Client: My target is a thioredoxin-dependent peroxiredoxin from the Terrabacteria group: MIKINELAPDFTLKNEFNEDVCLSSFRGQKVILYFYPKDFTSGCTVQAICFSKHNDEFNKLGYKVIGVSKDTVASHSRFILKQNLNFMLLSDPTRQVLETYGVVKEKTMYGKKVKGTRRTTFIINEEGLISDIFYDVDPKTSTKELLAYLSSNK

My starting design is an 81-residue minibinder: GELGEEEYEKRLVKAFRALVALFREELRRRRARRGSSGFSAERIAYLMAFMRYFFERIRNKELLEQVEKEADELIDEIYAQ

Modelled complex:
Amino acid sequence: MIKINELAPDFTLKNEFNEDVCLSSFRGQKVILYFYPKDFTSGCTVQAICFSKHNDEFNKLGYKVIGVSKDTVASHSRFILKQNLNFMLLSDPTRQVLETYGVVKEKTMYGKKVKGTRRTTFIINEEGLISDIFYDVDPKTSTKELLAYLSSNK
Amino acid sequence: GELGEEEYEKRLVKAFRALVALFREELRRRRARRGSSGFSAERIAYLMAFMRYFFERIRNKELLEQVEKEADELIDEIYAQ
């Protein structure tokens, strides 16, 4: 279970350029690390566009936005290109990082149990500690609410 | 009018295809050399920036769908091993 004031579990994942990115390389930098279910779905698209639209505002508050999903690097490249996104996406196709962060959920589809992703946002401070966790966020509204929250607390 | 816009966008598509052909040939040459070598992250970033330039300027839906499909094919080739 991930908890406030604990070190965010480290990981290395490929970004949209197939380049290795290690979470701990962002020490000294505040990070918004958000997990979403799948590229090109309506909620995930709306959420990503909203993060992209407000990315400059998050950057001015000192935050780097990073998205994580189970999709491949190729899918992320397409998603970024087609939706004109301006922040980093990290690929976790084995779901190992998703599992470590406790954002994998089981659901039933057509009588079968399948794994899904809890739409979750972690706020990580310059020391790499988790300062906030927002589980099961609404893809349509959560980005603006997060911006307002972080603006009022800084 | 509309005819002028269509001609402009067809010229954009031709430029896009010329760019894709250059990247495809470069990828082919890299793979023919000793050892497997794909594009660097910097090369992929330049490619995506060029693709975005064309996607932002092609408004005709049929033409845009064509260039999007061609971009998808190149992306698949780049990440193929």

Where do they meet?

Consultant: The binder's second and third helices lie against a target helix running through Val73, Ser77, Arg78 and Leu81, along with nearby loop residues such as Phe17 and a strand bearing Glu19. Every structure here, and every gain, loss or tie, is computed rather than measured.

Client: Binder Tyr79, on helix 3, contacts target Asn18, Val73 and Ala74, and hydrogen-bonds to Ser77 and the Glu16 backbone. How does aspartate in place of Tyr79 stack up against the starting design, our reference?

Consultant: Far behind it in predicted binding. No reliable pose emerges, perhaps because a short, charged side chain cannot cover the surface the ring did.

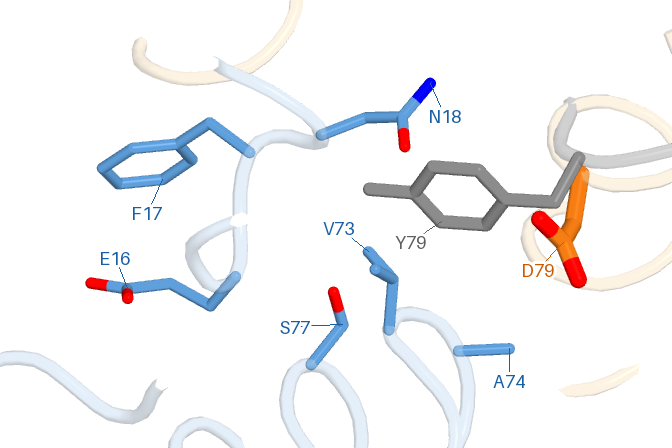
Aspartate (orange) in place of Tyr79 (gray), overlaid on the earlier pose, with target Glu16, Asn18, Val73, Ala74 and Ser77 in blue. Only one of the repeated predictions is pictured each time, with dashes for its possible hydrogen bonds; the text counts only contacts that most of the models share.

Client: Binder Ala41, on helix 2, rests against target Glu19. Is isoleucine in place of Ala41 enhancing, neutral or detrimental?

Consultant: Strongly detrimental to predicted affinity. The binder's placement becomes uncertain; a branched side chain may be too bulky here.

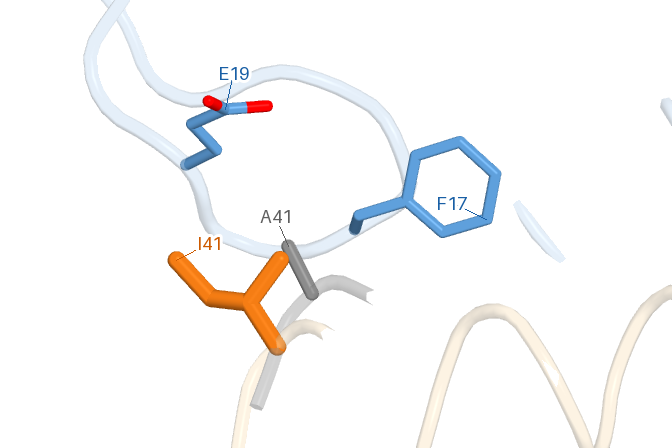
Isoleucine in place of Ala41, with target Phe17 and Glu19.

Client: Binder Asp76, on helix 3, forms a salt bridge with target Arg78. Characterise binding with glutamate in place of Asp76.

Consultant: Essentially unchanged, as modelled. The bridge persists, so either acid seems to reach. The reference keeps aspartate.

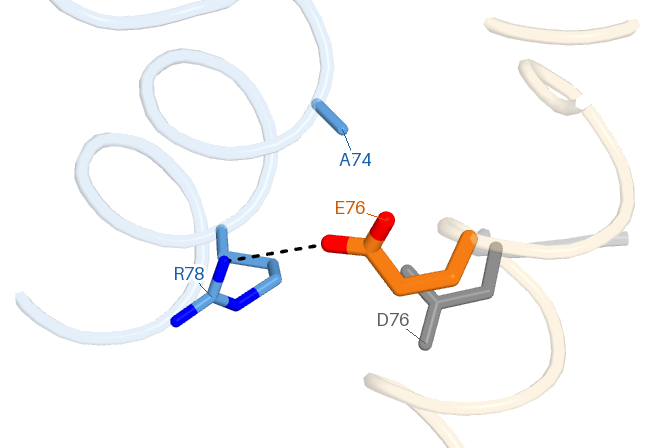
Glutamate in place of Asp76, with target Ala74 and Arg78.

Client: Binder Met48, on helix 2, nestles against target Phe17, Ser77 and Ile80. Does valine in place of Met48 weaken binding?

Consultant: Yes, the predicted loss is large. There is no dependable pose, and valine is probably too short to span those residues.

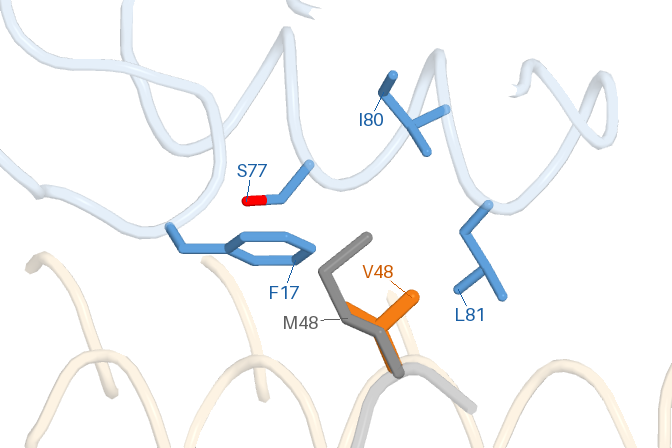
Valine in place of Met48, with target Phe17, Ser77, Ile80 and Leu81.

Client: Would asparagine in place of Ala41, next to target Glu19, be expected to raise or lower binding?

Consultant: Lower it, most likely by a lot. The complex cannot be modelled confidently. A polar replacement fares like the greasy one, suggesting that size is the trouble.

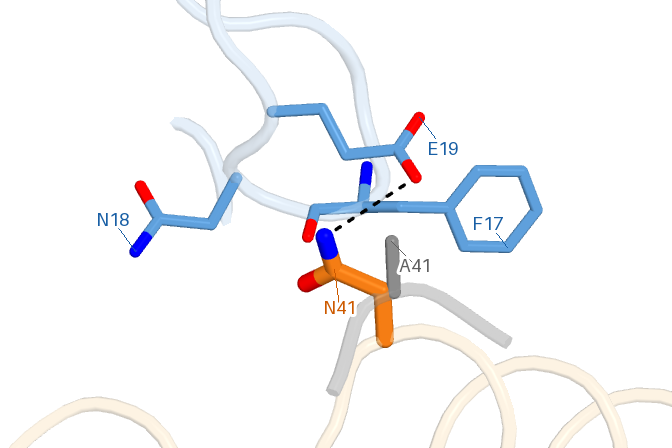
Asparagine in place of Ala41, with target Phe17, Asn18 and Glu19.

Client: Binder Ala45, on helix 2, touches target Phe17. Tell me whether arginine in place of Ala45 leaves binding better or worse.

Consultant: Much better, by prediction. Arginine keeps that contact and adds a salt bridge to target Glu19, the likely source of the gain. This design becomes the reference.

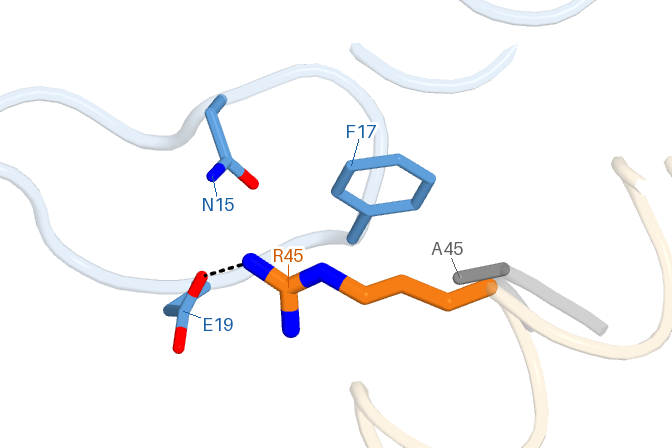
Arginine in place of Ala45, with target Asn15, Phe17 and Glu19.

Client: Binder Glu68, on helix 3, just grazes target Lys82. How does lysine in place of Glu68 compare with the reference?

Consultant: Behind it in computed binding. Lysine also only brushes Lys82, while binder Arg52 loses its packing against target Asn84. Repulsion between the lysines may contribute.

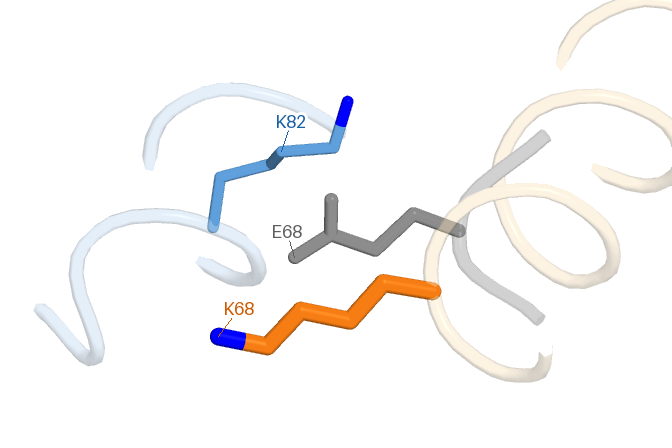
Lysine in place of Glu68, with target Lys82.

Client: Binder Ile44, on helix 2, leans on target Phe17. How would you classify phenylalanine in place of Ile44?

Consultant: Detrimental to predicted affinity. The ring still meets Phe17 and also reaches target Ser77, so the contacts don't explain the loss.

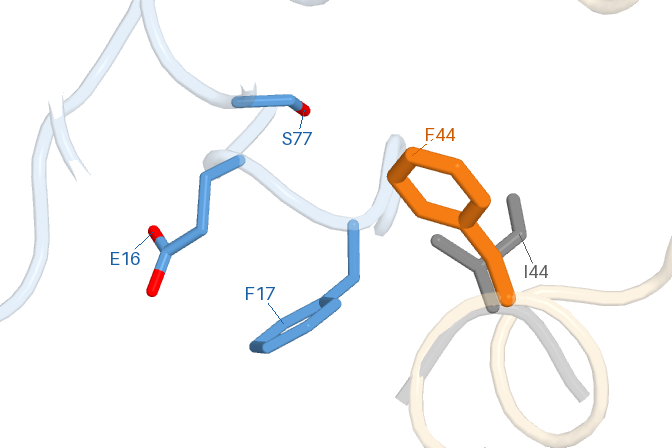
Phenylalanine in place of Ile44, with target Glu16, Phe17 and Ser77.

Client: In this reference, binder Met48 touches target Phe17, Ser77, Ile80 and Leu81. What is the outcome of phenylalanine in place of Met48?

Consultant: Predicted binding is about unchanged. The ring keeps all but Ile80, and binder Arg52 stops packing against target Asn84. A ring apparently fills the space adequately, but methionine stays.

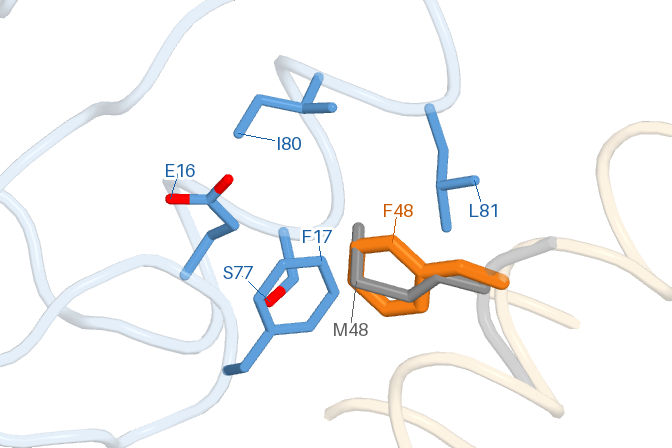
Phenylalanine in place of Met48, with target Phe17, Ser77, Ile80 and Leu81.

Client: Binder Arg45 lies against target Phe17 and pairs with Glu19. Does tryptophan in place of Arg45 weaken binding?

Consultant: Yes, sharply, in the prediction. Tryptophan touches Phe17 but forms no salt bridge, suggesting that bulk cannot substitute for charge.

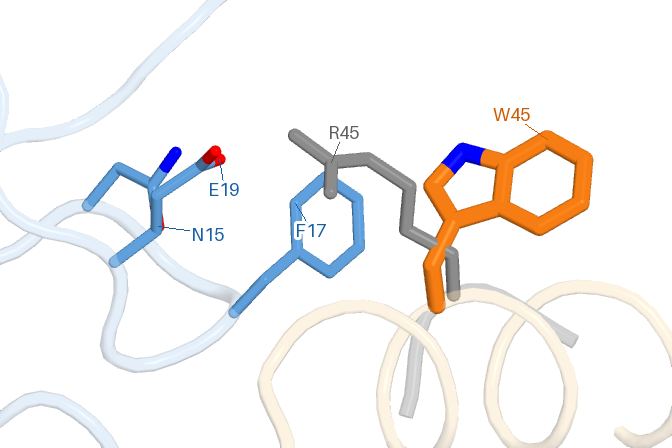
Tryptophan in place of Arg45, with target Asn15, Phe17 and Glu19.

Client: Binder Ile75, on helix 3, sits against target Ala74, Ser77 and Arg78. Should methionine in place of Ile75 raise or lower binding?

Consultant: It is expected to lower it greatly. Methionine only skims target Ser77, Arg78 and Leu81, so the flexible chain seems to fit less snugly than branched isoleucine.

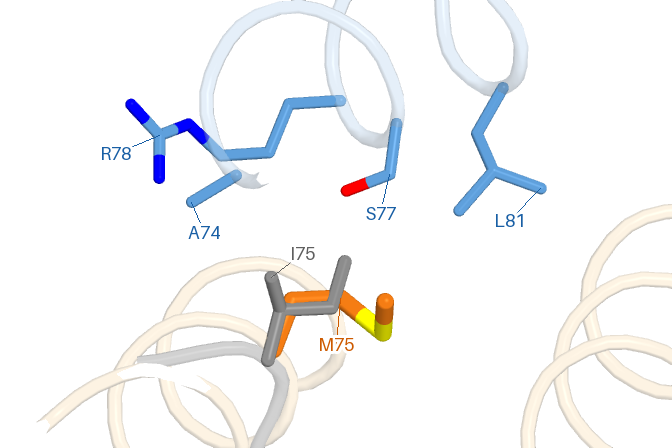
Methionine in place of Ile75, with target Ala74, Ser77, Arg78 and Leu81.

Client: Binder Ala41 still contacts target Glu19. Is binding better or worse with glutamine in place of Ala41?

Consultant: Far worse, as computed. The Glu19 contact survives, so contacts alone give no reason, though all three swaps here suggest a need for something small.

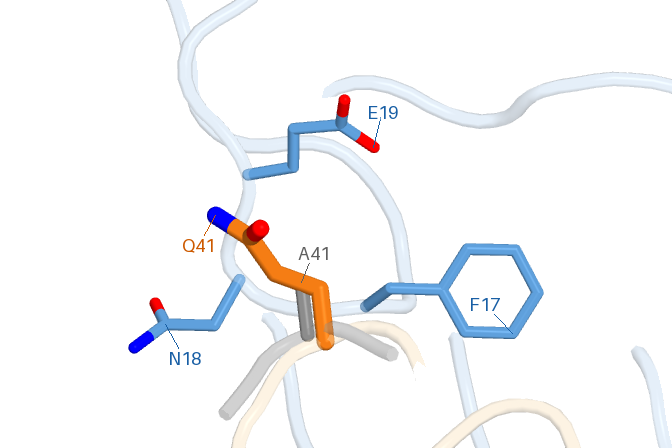
Glutamine in place of Ala41, with target Phe17, Asn18 and Glu19.

Client: Back to binder Ile44, against target Phe17. Where does glutamine in place of Ile44 stand relative to the reference?

Consultant: Behind it on predicted binding. Glutamine hardly meets Phe17, and its polar amide is probably a poorer partner for that ring.

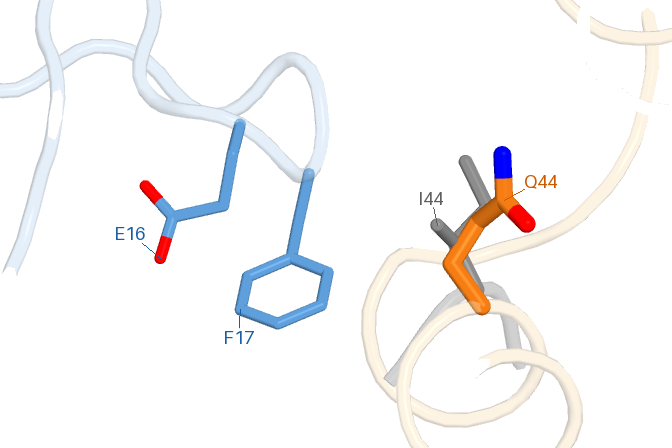
Glutamine in place of Ile44, with target Glu16 and Phe17.

Client: Classify histidine in place of Met48, where methionine contacts target Phe17, Ser77, Ile80 and Leu81: enhancing, neutral or detrimental?

Consultant: Enhancing, the prediction says. Histidine gives up Ile80, keeps the other three and hydrogen-bonds to Ser77. That bond may explain why it gains where phenylalanine only ties. The reference now carries both Arg45 and His48.

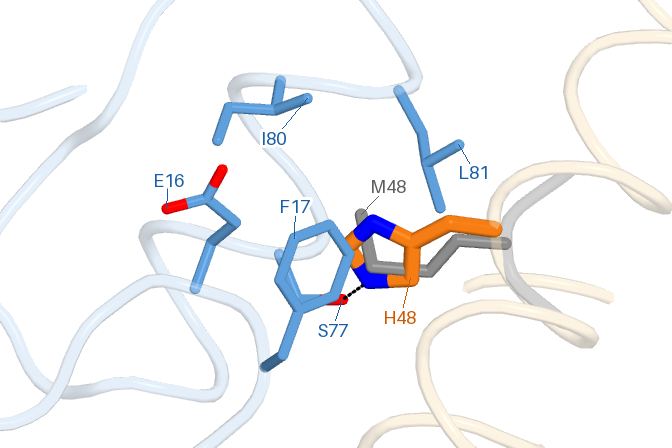
Histidine in place of Met48, with target Phe17, Ser77, Ile80 and Leu81.

Client: Binder His48 touches target Phe17 and Leu81 and bonds to Ser77. Characterise binding with glycine in place of His48.

Consultant: Severely impaired, as modelled, with no trustworthy pose. Removing the side chain probably leaves a gap, and glycine may also loosen the helix.

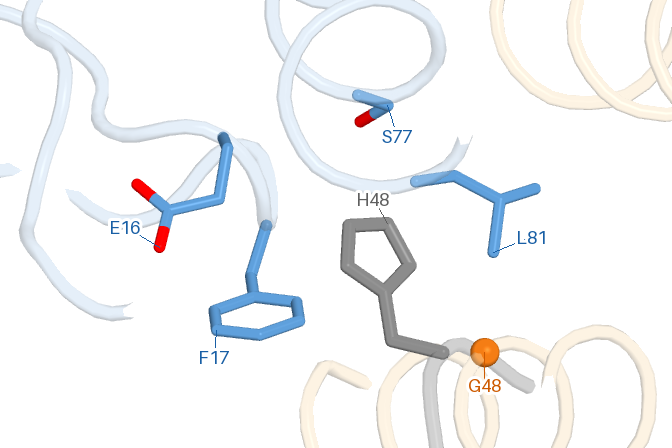
Glycine in place of His48, with target Phe17, Ser77 and Leu81.

Client: Binder Asp76 still pairs with target Arg78. On this reference, does glutamate in place of Asp76 weaken binding?

Consultant: No, predicted binding looks unaffected. Glutamate keeps the salt bridge and adds packing against Arg78, so charge seems to matter more than length. Aspartate stays.

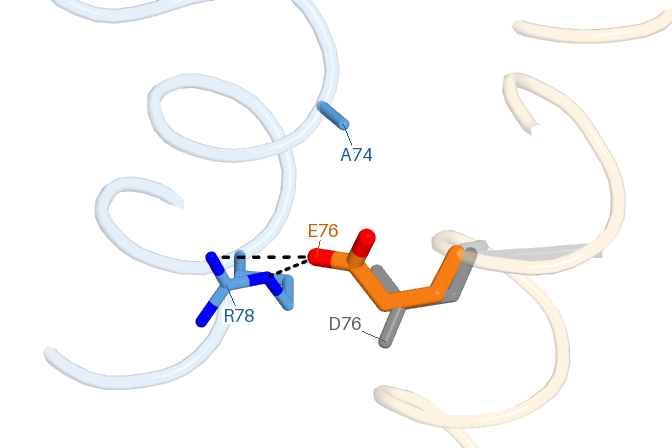
Glutamate in place of Asp76, with target Ala74 and Arg78.

Client: Binder Arg45 engages target Phe17 and Glu19. Would isoleucine in place of Arg45 be expected to raise or lower binding?

Consultant: Lower it steeply, most likely. Isoleucine retains Phe17 but loses the salt bridge, probably the main cost, as with tryptophan. Elsewhere, binder Ala41 shifts from target Glu19 to Phe17, and binder His48 loses Phe17. Binder Arg52 drops its hydrogen bond to the target's Leu85 backbone, while binder Tyr79 regains one to the target's Glu16 backbone.

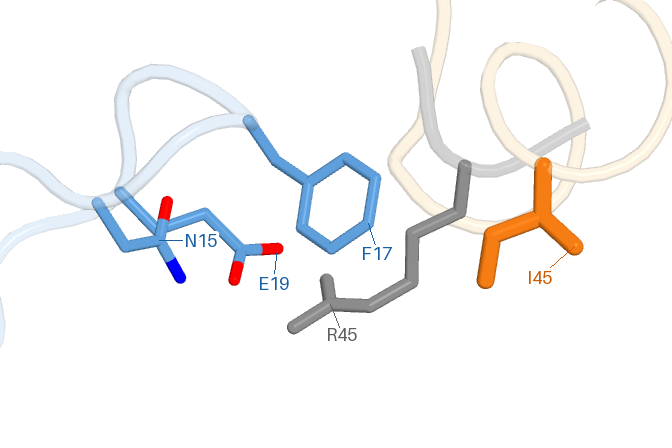
Isoleucine in place of Arg45, with target Asn15, Phe17 and Glu19.

Client: Which design comes out best overall?

Consultant: The one with arginine in place of Ala45 and histidine in place of Met48. It is predicted to bind far better than the start, with a confidently modelled interface: GELGEEEYEKRLVKAFRALVALFREELRRRRARRGSSGFSAERIRYLHAFMRYFFERIRNKELLEQVEKEADELIDEIYAQ

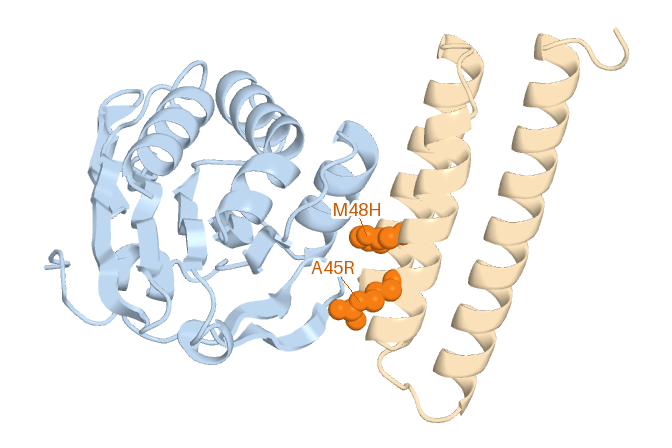
The final complex, with the target pale blue, the binder pale orange, and binder Arg45 and His48 as orange spheres.

Client: So what does this target want from a binder?

Consultant: The predictions favor close packing around target Phe17 and the target helix, supported by matched polar partners. On binder helix 2, that means a long, positive side chain at 45 for target Glu19, a hydrogen-bonding ring at 48 for target Ser77, small alanine at 41 and aliphatic isoleucine at 44. On helix 3, they favor isoleucine at 75, either acid at 76 for target Arg78, and tyrosine over aspartate at 79.

Binder Met51 and Phe55 also cover target Leu81, binder Arg52 bonds to target Asn84 and Leu85, and binder Asp72 meets target Arg78, though no swap tests them.

The predictions argue against enlarging binder position 41, removing the charge at 45 or shrinking 48, and against phenylalanine or glutamine at 44, methionine at 75 and lysine at 68.